The target is an archaeal KH type-2 domain-containing protein.

Target sequence: MEEEQKDKIKSMLDVEIDRIEEDGNKVTIFVPEGQAAKAIGSGGAVVRSVELVLDKELEIKETS

Starting minibinder: GKVDVDALIDEKAKDKPPEAVEVLKKISGEFDKLSSKELVLLFFDTAKEVAGPDASRIFSQAIPIVFDINAKVRAAQGLPPADQ

In silico complex, binder last:
Amino acid sequence: MEEEQKDKIKSMLDVEIDRIEEDGNKVTIFVPEGQAAKAIGSGGAVVRSVELVLDKELEIKETS
Amino acid sequence: GKVDVDALIDEKAKDKPPEAVEVLKKISGEFDKLSSKELVLLFFDTAKEVAGPDASRIFSQAIPIVFDINAKVRAAQGLPPADQ
């Protein structure tokens, strides 16, 4: 994943990002403990918006 | 045309920060012209213009409204939902 795409993800999510893993068409974003719901957004709207921008499937996980 | 987007913004954004209303109003004329992806990108770019370092907070708080309005505009145009 290009650094510019990573920067865009970081700016669209209102949480800190610990790391990003990419596996084919799936991107997993690791956020601090307790932050997953904020990252996902109301009705999953934030995740949906990032999926549209990246044209990939997105998962949010917490780094405990 | 048939959907009064400005009125929808006033209704849906009652409890949102003034900056979110400003961003939604700035893009209100584009809902019937742009794809869902284009609307998301325009909304975020406009949020950066209006709110600077608060752009991500404005985006996360108001992006559901962008999708709600997009769905209503598409329905009024006889288009399928923008789920793809």
């Amino acid at each position: 994943m290009e650094e510019e795409q990573k920067d865009k993800i970081k700016s669209m999510l209102d949480v800190e990002i610990d790391r990003i893993e990419e596996d084919g068409n799936k991107v997993t974003i690791f956020v601090p403990e307790g932050q997953a719901a904020k990252a996902i957004g109301s009705g999953g709207a934030v995740v949906r918006s990032v999926e549209l921008v990246l044209d990939k499937e997105l998962e949010i996980k917490e780094t405990s | 045309g048939k959907v009064d987007v400005d009125a929808l913004i006033d209704e849906k954004a009652k409890d949102k920060p003034p900056e979110a209303v400003e961003v939604l109003k700035k893009i209100s004329g584009e809902f019937d012209k742009l794809s869902s992806k284009e609307l998301v990108l325009l909304f975020f770019d406009t949020a950066k213009e209006v709110a600077g370092p608060d752009a991500s907070r404005i985006f996360s708080q108001a992006i559901p409204i962008v999708f709600d309005i997009n769905a209503k505009v598409r329905a009024a145009q006889g288009l399928p939902p923008a789920d793809q």

Every structure and outcome here is a computed prediction, and no affinity has been measured.

## Variant 1: positions 37, 56 and 59

The starting binder, our first incumbent, receives Lys37Tyr + Ser56His + Phe59Tyr. Its Lys37 rests on target Leu52 and Val53, Ser56 on target Asp14, and Phe59 on target Met12 and Ser49. It would seem that these changes leave predicted affinity far lower.

His56 hydrogen-bonds to the target's Ser11 backbone and Tyr59 to its Ser49, while Tyr37 keeps only Val53. The new bonds may not repay the lost packing and the cost of desolvating polar groups.

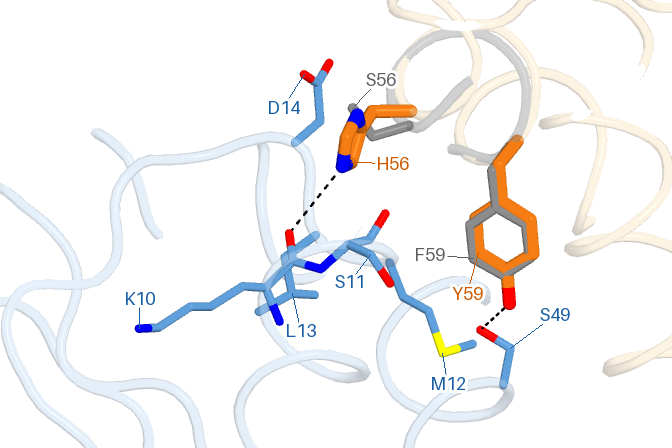
Ser56His and Phe59Tyr near target Ser11, Met12, Asp14 and Ser49, with old side chains gray, new ones orange and target residues blue. Each close-up shows one of several predicted models, with close polar atoms joined by dashes; some don't hold up in repeat predictions, and the text doesn't count them.

## Variant 2: positions 41, 44 and 67

Binder Leu41 touches target Val53, Phe44 covers target Ser11 and Met12, and Phe67 spans target Ala45, Arg48, Ser49 and Leu52. If Leu41Phe + Phe44Ile + Phe67Met is introduced, the predicted verdict for binding is impairment.

Phe41 additionally reaches target Lys8, but Ile44 retains only Met12, and Met67 merely grazes its patch. Thinner packing may outweigh the gains nearby, though no single change can be blamed.

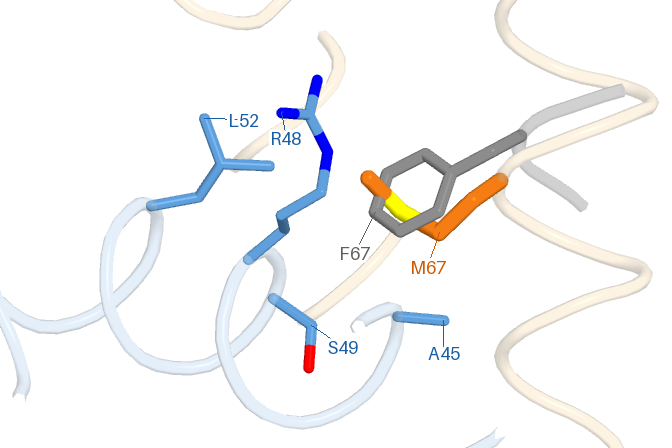
Phe67Met beside target Ala45, Arg48, Ser49 and Leu52.

## Variant 3: positions 36, 40 and 84

Binder Ser36 grazes target Leu52, Val40 sits against target Ser49, and the terminal Gln84 has no regular partner. The bottom line on Ser36Phe + Val40Phe + Gln84Val is much poorer predicted binding.

The binder no longer takes a reliable position on the target. Perhaps the close approach at position 40 leaves no room for a ring, but there are no contacts to check this against.

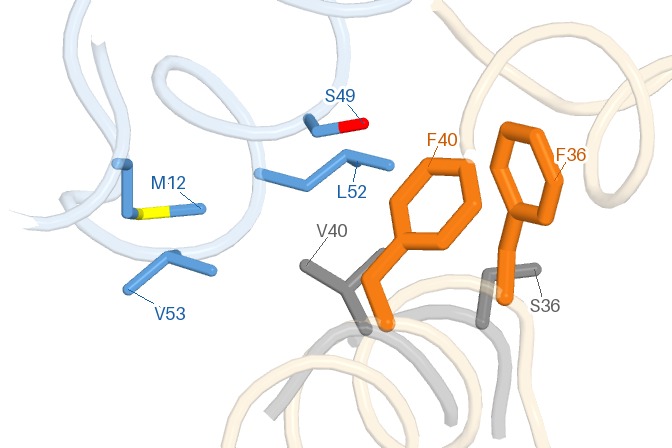
Val40Phe and Ser36Phe with target Met12, Ser49, Leu52 and Val53.

## Variant 4: positions 37, 63 and 67

Binder Ile63 nestles against target Ala45, Val46 and Ser49, on the helix that the binder's Lys37 and Phe67 also touch. When Lys37Phe + Ile63Leu + Phe67Gln is tried, binding drops sharply, per the model.

No trustworthy complex emerges. Reshaping one nonpolar side chain while making its neighbor polar could undermine the grip on this helix.

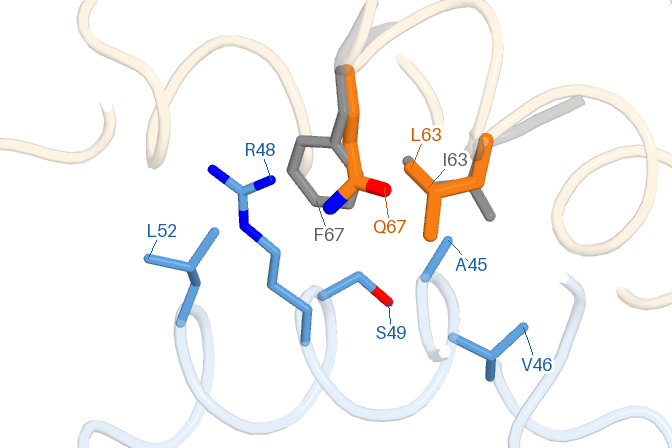
Phe67Gln and Ile63Leu, overlaid on the earlier design's pose, with target Ala45, Val46, Arg48, Ser49 and Leu52.

## Variant 5: positions 37, 41 and 59

Lys37Phe + Leu41Trp + Phe59Trp enlarges two binder residues touching target Val53 and a third touching target Met12 and Ser49. In this model, the combination appears to leave the binder far worse at binding.

Its placement becomes too uncertain to read contacts. Three bulkier aromatics may simply hold the helices apart.

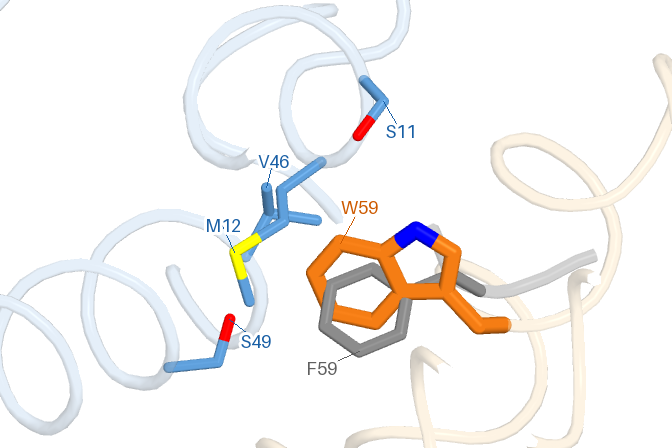
Phe59Trp with target Ser11, Met12, Val46 and Ser49.

## Variant 6: positions 36, 37 and 64

Binder Ser36 and Lys37 lie by target Leu52, and Pro64 rests on target Ala45. Predicted binding after Ser36Gly + Lys37His + Pro64Met is much weaker.

Met64 extends to target Ser42 and Gly43, while His37 gives up Leu52. The contacts hardly explain so large a fall; adding a helical glycine and removing a proline may disturb the binder's own shape.

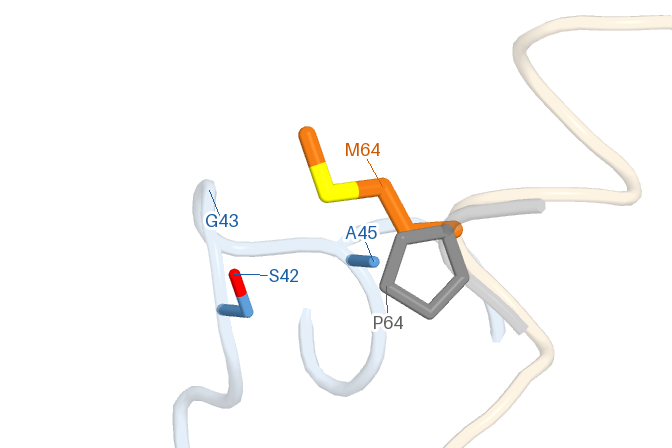
Pro64Met beside target Ser42, Gly43 and Ala45.

## Variant 7: positions 40, 59 and 67

Binder Val40, Phe59 and Phe67 all converge on target Ser49, with Phe59 also covering target Met12. It would seem that Val40Ile + Phe59Ser + Phe67Val leaves computed affinity lower.

Ile40 picks up target Val53, but Ser59 and Val67 scarcely reach the surface. Removing both rings probably leaves gaps that one extra carbon at position 40 cannot fill.

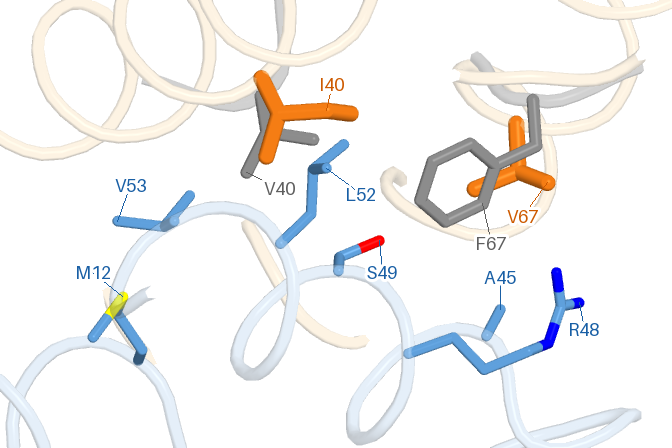
Phe67Val and Val40Ile with target Ala45, Arg48, Ser49, Leu52 and Val53.

## Variant 8: positions 40, 56 and 63

Binder Val40 and Ile63 pack around target Ser49, and Ser56 meets target Asp14. With Val40Ser + Ser56Arg + Ile63Lys introduced, the modelled verdict is severe impairment.

The docking is now unreliable. Arginine near an aspartate looks reasonable, but lysine would bring a charge against target Ala45 and Val46 just as serine removes nonpolar surface nearby, a plausibly costly pairing.

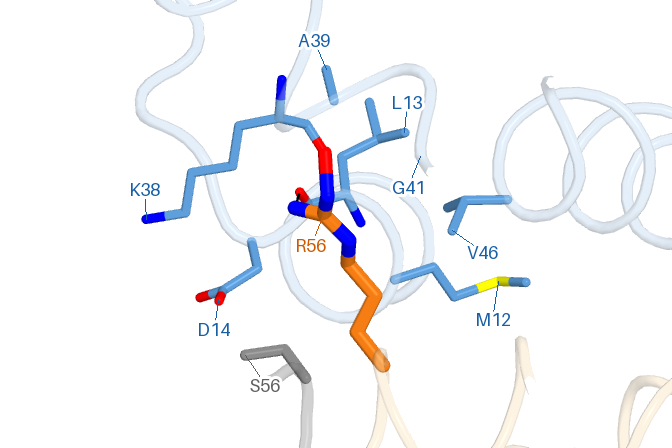
Ser56Arg with target Met12, Leu13, Asp14, Lys38 and Val46.

## Variant 9: position 67

Phe67Met now comes alone, replacing the binder ring that spans target Ala45, Arg48, Ser49 and Leu52. The bottom line is improved predicted binding, and this variant becomes the incumbent.

Met67 keeps all those partners except Ala45. Binder Lys37 and Ser56 gain hydrogen bonds to the target backbone at Val53 and Ser11, respectively, though Phe59 leaves target Ser49. Flexible methionine may let the binder settle differently while keeping the patch covered.

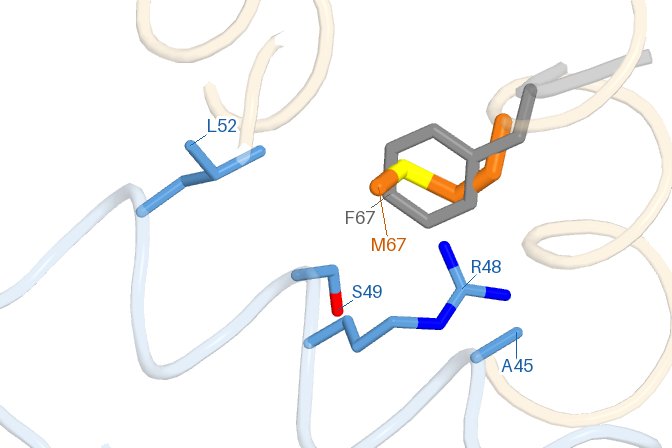
Phe67Met with target Ala45, Arg48, Ser49 and Leu52.

## Variant 10: position 63

Binder Ile63 fits against target Ala45, Val46 and Ser49. On trying Ile63Phe, modelled binding drops steeply.

This change alone is enough to leave no dependable binding arrangement. The small alanine and serine probably bring the target helix too close to accommodate a ring here.

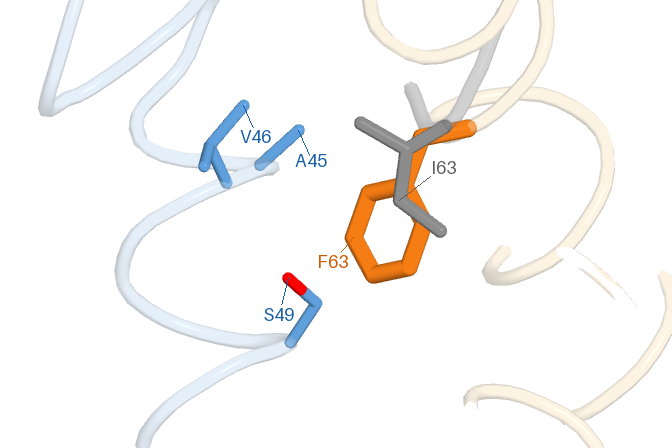
Ile63Phe with target Ala45, Val46 and Ser49.

## Variant 11: position 82

Ala82, in the binder's tail, only brushes target Leu52. In this model, Ala82Glu appears to leave binding about the same, so the incumbent stays.

Glu82 forms a salt bridge with target Arg48, while Met67 slips off target Ser49. An exposed ion pair on a mobile tail probably earns little, since water solvates both charges well.

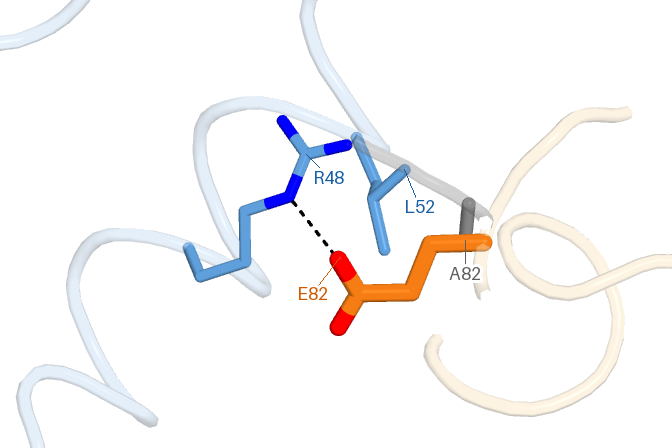
Ala82Glu near target Arg48 and Leu52.

## Variant 12: position 44

Binder Phe44 lies across target Ser11 and Met12. Predicted binding after Phe44Met is essentially unchanged, and the change is set aside.

Met44 holds Met12, and binder Lys48 hydrogen-bonds to Ser11, but binder Ser56 loses its backbone bond there and its contact with target Asp14. Gains and losses seem to cancel.

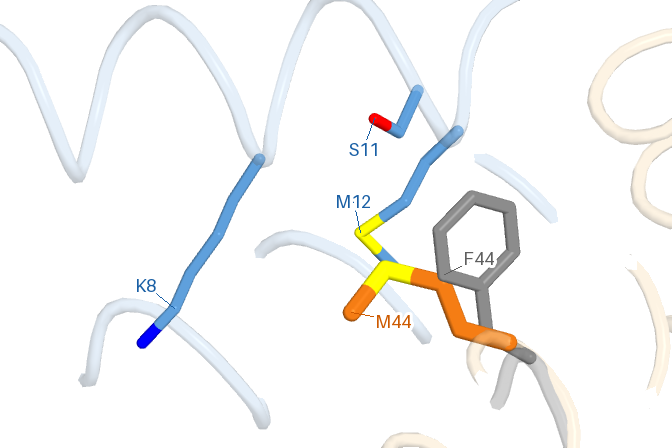
Phe44Met beside target Lys8, Ser11 and Met12.

## Variant 13: positions 44, 67 and 82

Phe44Met + Met67Phe + Ala82Glu combines the previous two changes and restores the binder's ring where Met67 touches target Arg48, Ser49 and Leu52. It would seem that this leaves predicted affinity higher, and all three changes enter the incumbent.

Phe67 regains target Ala45, Met44 meets target Lys8 and Ser11, and Glu82 has no lasting partner. Binder Lys48 bonds to Ser11, and binder Arg57 reaches target Asp14. Since none of these changes is favored separately, their effects seem to depend on one another.

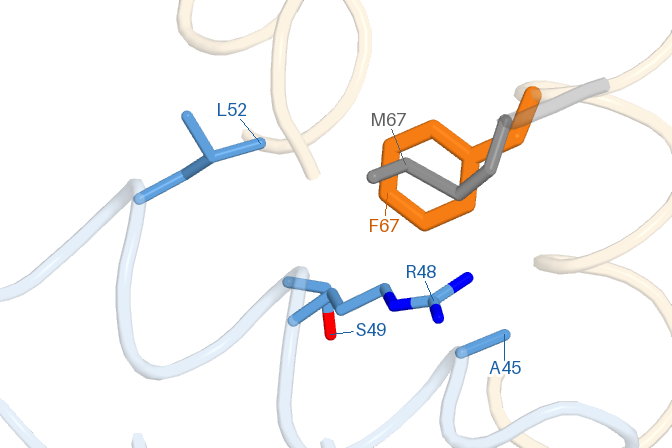
Met67Phe with target Ala45, Arg48, Ser49 and Leu52.

## Variant 14: positions 2, 36 and 43

Binder Lys2 and Phe43 make no consistent target contact, and Ser36 skims target Leu52. If Lys2Leu + Ser36Ala + Phe43Met is introduced, the computed verdict is improvement, giving a new incumbent.

Leu2 and Met43 stay out of the interface, and Ala36 just brushes target Arg48 and Leu52. Binder Ser56 now bonds to the target's Leu13 backbone and Pro64 reaches target Ser42, although some packing on target Val53 and Ser11 goes. The benefit may be indirect, through alanine's helix preference or altered internal packing.

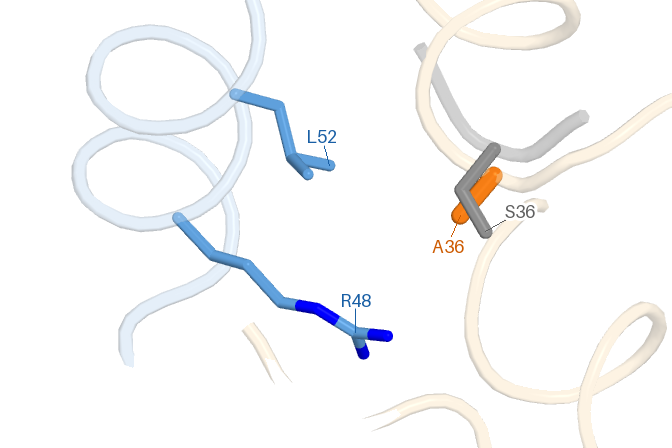
Ser36Ala near target Arg48 and Leu52.

## Variant 15: position 37

Binder Lys37 now leans only on target Leu52. The bottom line on Lys37Met is that predicted binding is largely unaffected, and lysine stays.

Met37 makes only glancing contact, while binder Val40 recovers target Val53. The charge at position 37 seems dispensable.

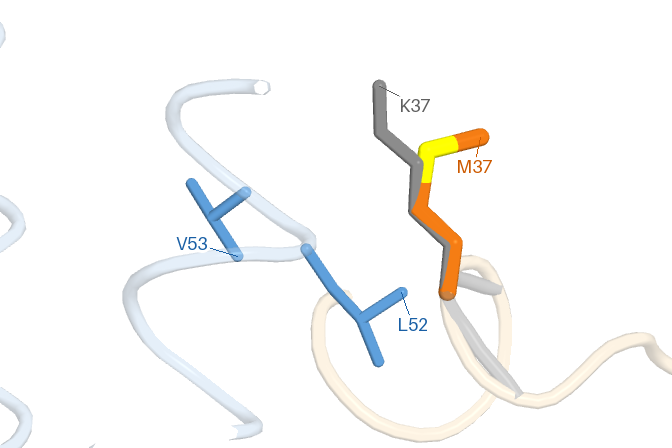
Lys37Met beside target Leu52 and Val53.

## Variant 16: positions 44, 57 and 84

Binder Met44 touches target Lys8 and Met12, Arg57 meets target Asp14, and Gln84 now rests on target Arg48. With Met44Leu + Arg57Gln + Gln84Glu tried, binding drops, per the model.

Leu44 and Gln57 keep those partners, but Glu84 hardly reaches Arg48, and binder Ser56 loses its bond to target Leu13. That loss, or removing the positive charge beside Asp14, could account for the decline.

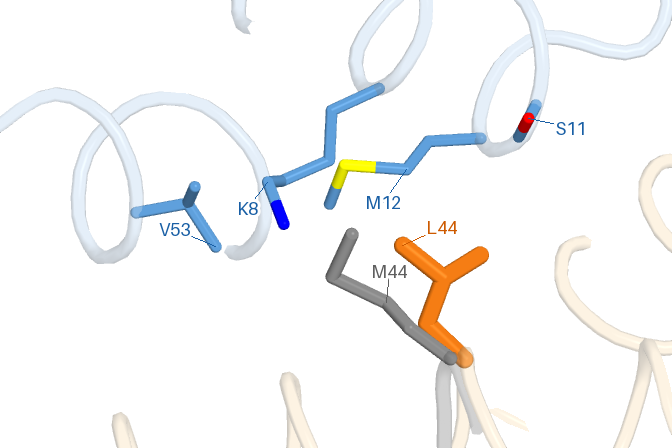
Met44Leu with target Lys8, Ser11, Met12 and Val53.

## Variant 17: positions 44, 56 and 57

Met44Phe + Ser56Ala + Arg57Lys alters the binder residues holding target Lys8 and the stretch from Ser11 to Asp14. In this model, it appears to leave the binder worse at binding.

Phe44 trades Lys8 for Ser11, Ala56 touches Asp14 but has no hydroxyl for the Leu13 backbone, and Lys57 only skims Asp14. A looser hold on this target loop is a likely cause.

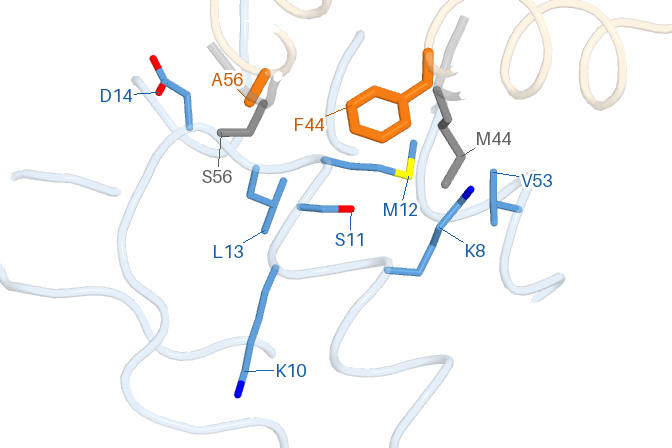
Ser56Ala and Met44Phe with target Lys8, Ser11, Met12, Leu13 and Asp14.

## Variant 18: positions 36, 59 and 84

Binder Ala36 brushes target Arg48 and Leu52, Phe59 bridges target Met12 and Ser49, and Gln84 touches Arg48. Binding after Ala36Ile + Phe59Tyr + Gln84Met is predicted to be weaker.

Ile36 settles on Leu52 and Tyr59 hydrogen-bonds to Ser49, but Met84 disengages and binder Ser56 loses its backbone bond. As in variant 1, tyrosine's hydroxyl may be awkward to accommodate, though neither variant isolates it.

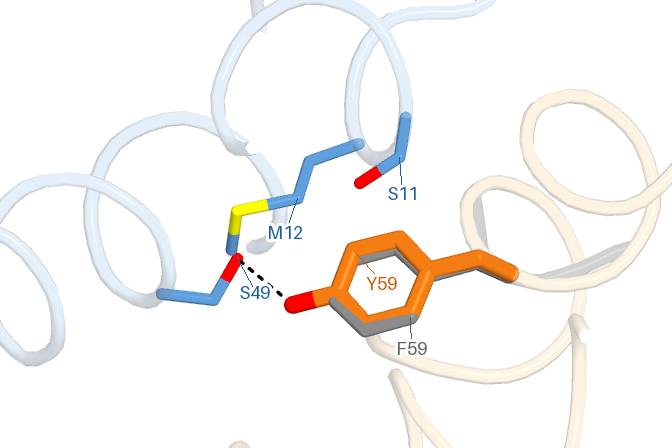
Phe59Tyr beside target Ser11, Met12 and Ser49.

## Variant 19: position 67

Binder Phe67 covers target Ala45, Arg48, Ser49 and Leu52. It would seem that Phe67Gln leaves predicted affinity lower.

Gln67 hydrogen-bonds to Arg48, Ser49 and the Ala45 backbone, but abandons Leu52. These bonds probably just replace bonds to water, whereas phenylalanine or methionine buries nonpolar surface.

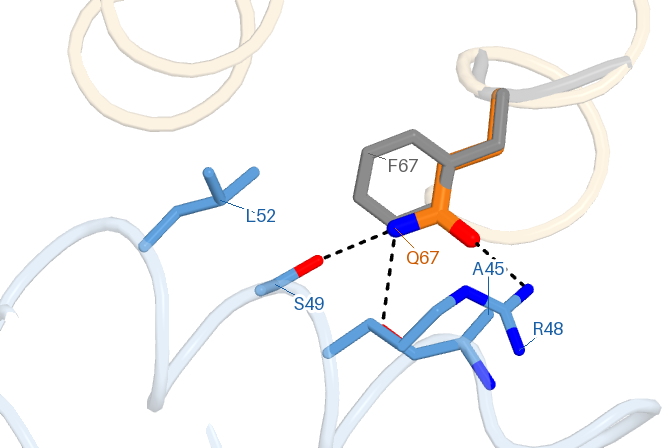
Phe67Gln with target Ala45, Arg48, Ser49 and Leu52.

## What this target wants

The best design is variant 14, predicted to bind far better than the start. It carries Lys2Leu + Ser36Ala + Phe43Met + Phe44Met + Ala82Glu.

Final sequence: GLVDVDALIDEKAKDKPPEAVEVLKKISGEFDKLSAKELVLLMMDTAKEVAGPDASRIFSQAIPIVFDINAKVRAAQGLPPEDQ

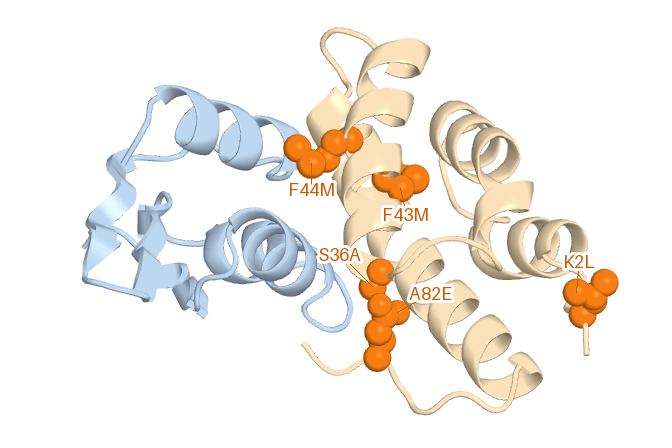
The whole final complex, with the target pale blue, the binder pale orange and side chains that differ from the start as orange spheres.

The predictions favor a closely fitted nonpolar face against the target helix from Ala45 to Val53. The binder supplies it with compact Val40, Leu41, Ile63 and Pro64, and with Phe59 bridging to target Met12. Position 67 wants a large hydrophobic side chain, phenylalanine or methionine depending on its surroundings. The evidence is clearest at 63 and 67, which are tested by single changes.

Toward the edge, the predictions favor binder Met44 against target Lys8 and Met12, though its advantage appears only in combination. They also favor the small hydrogen-bonding Ser56 by the target's Leu13 backbone and Arg57 beside its Asp14. Binder position 37 accepts lysine or methionine, and Gln84 offers a peripheral contact with target Arg48.

They disfavor phenylalanine at 63, glutamine at 67, and combinations that crowd the central face with aromatics or replace its hydrophobic residues with small or charged ones. An added hydrogen bond or salt bridge is no assurance of better predicted binding, especially when nonpolar packing is given up for it.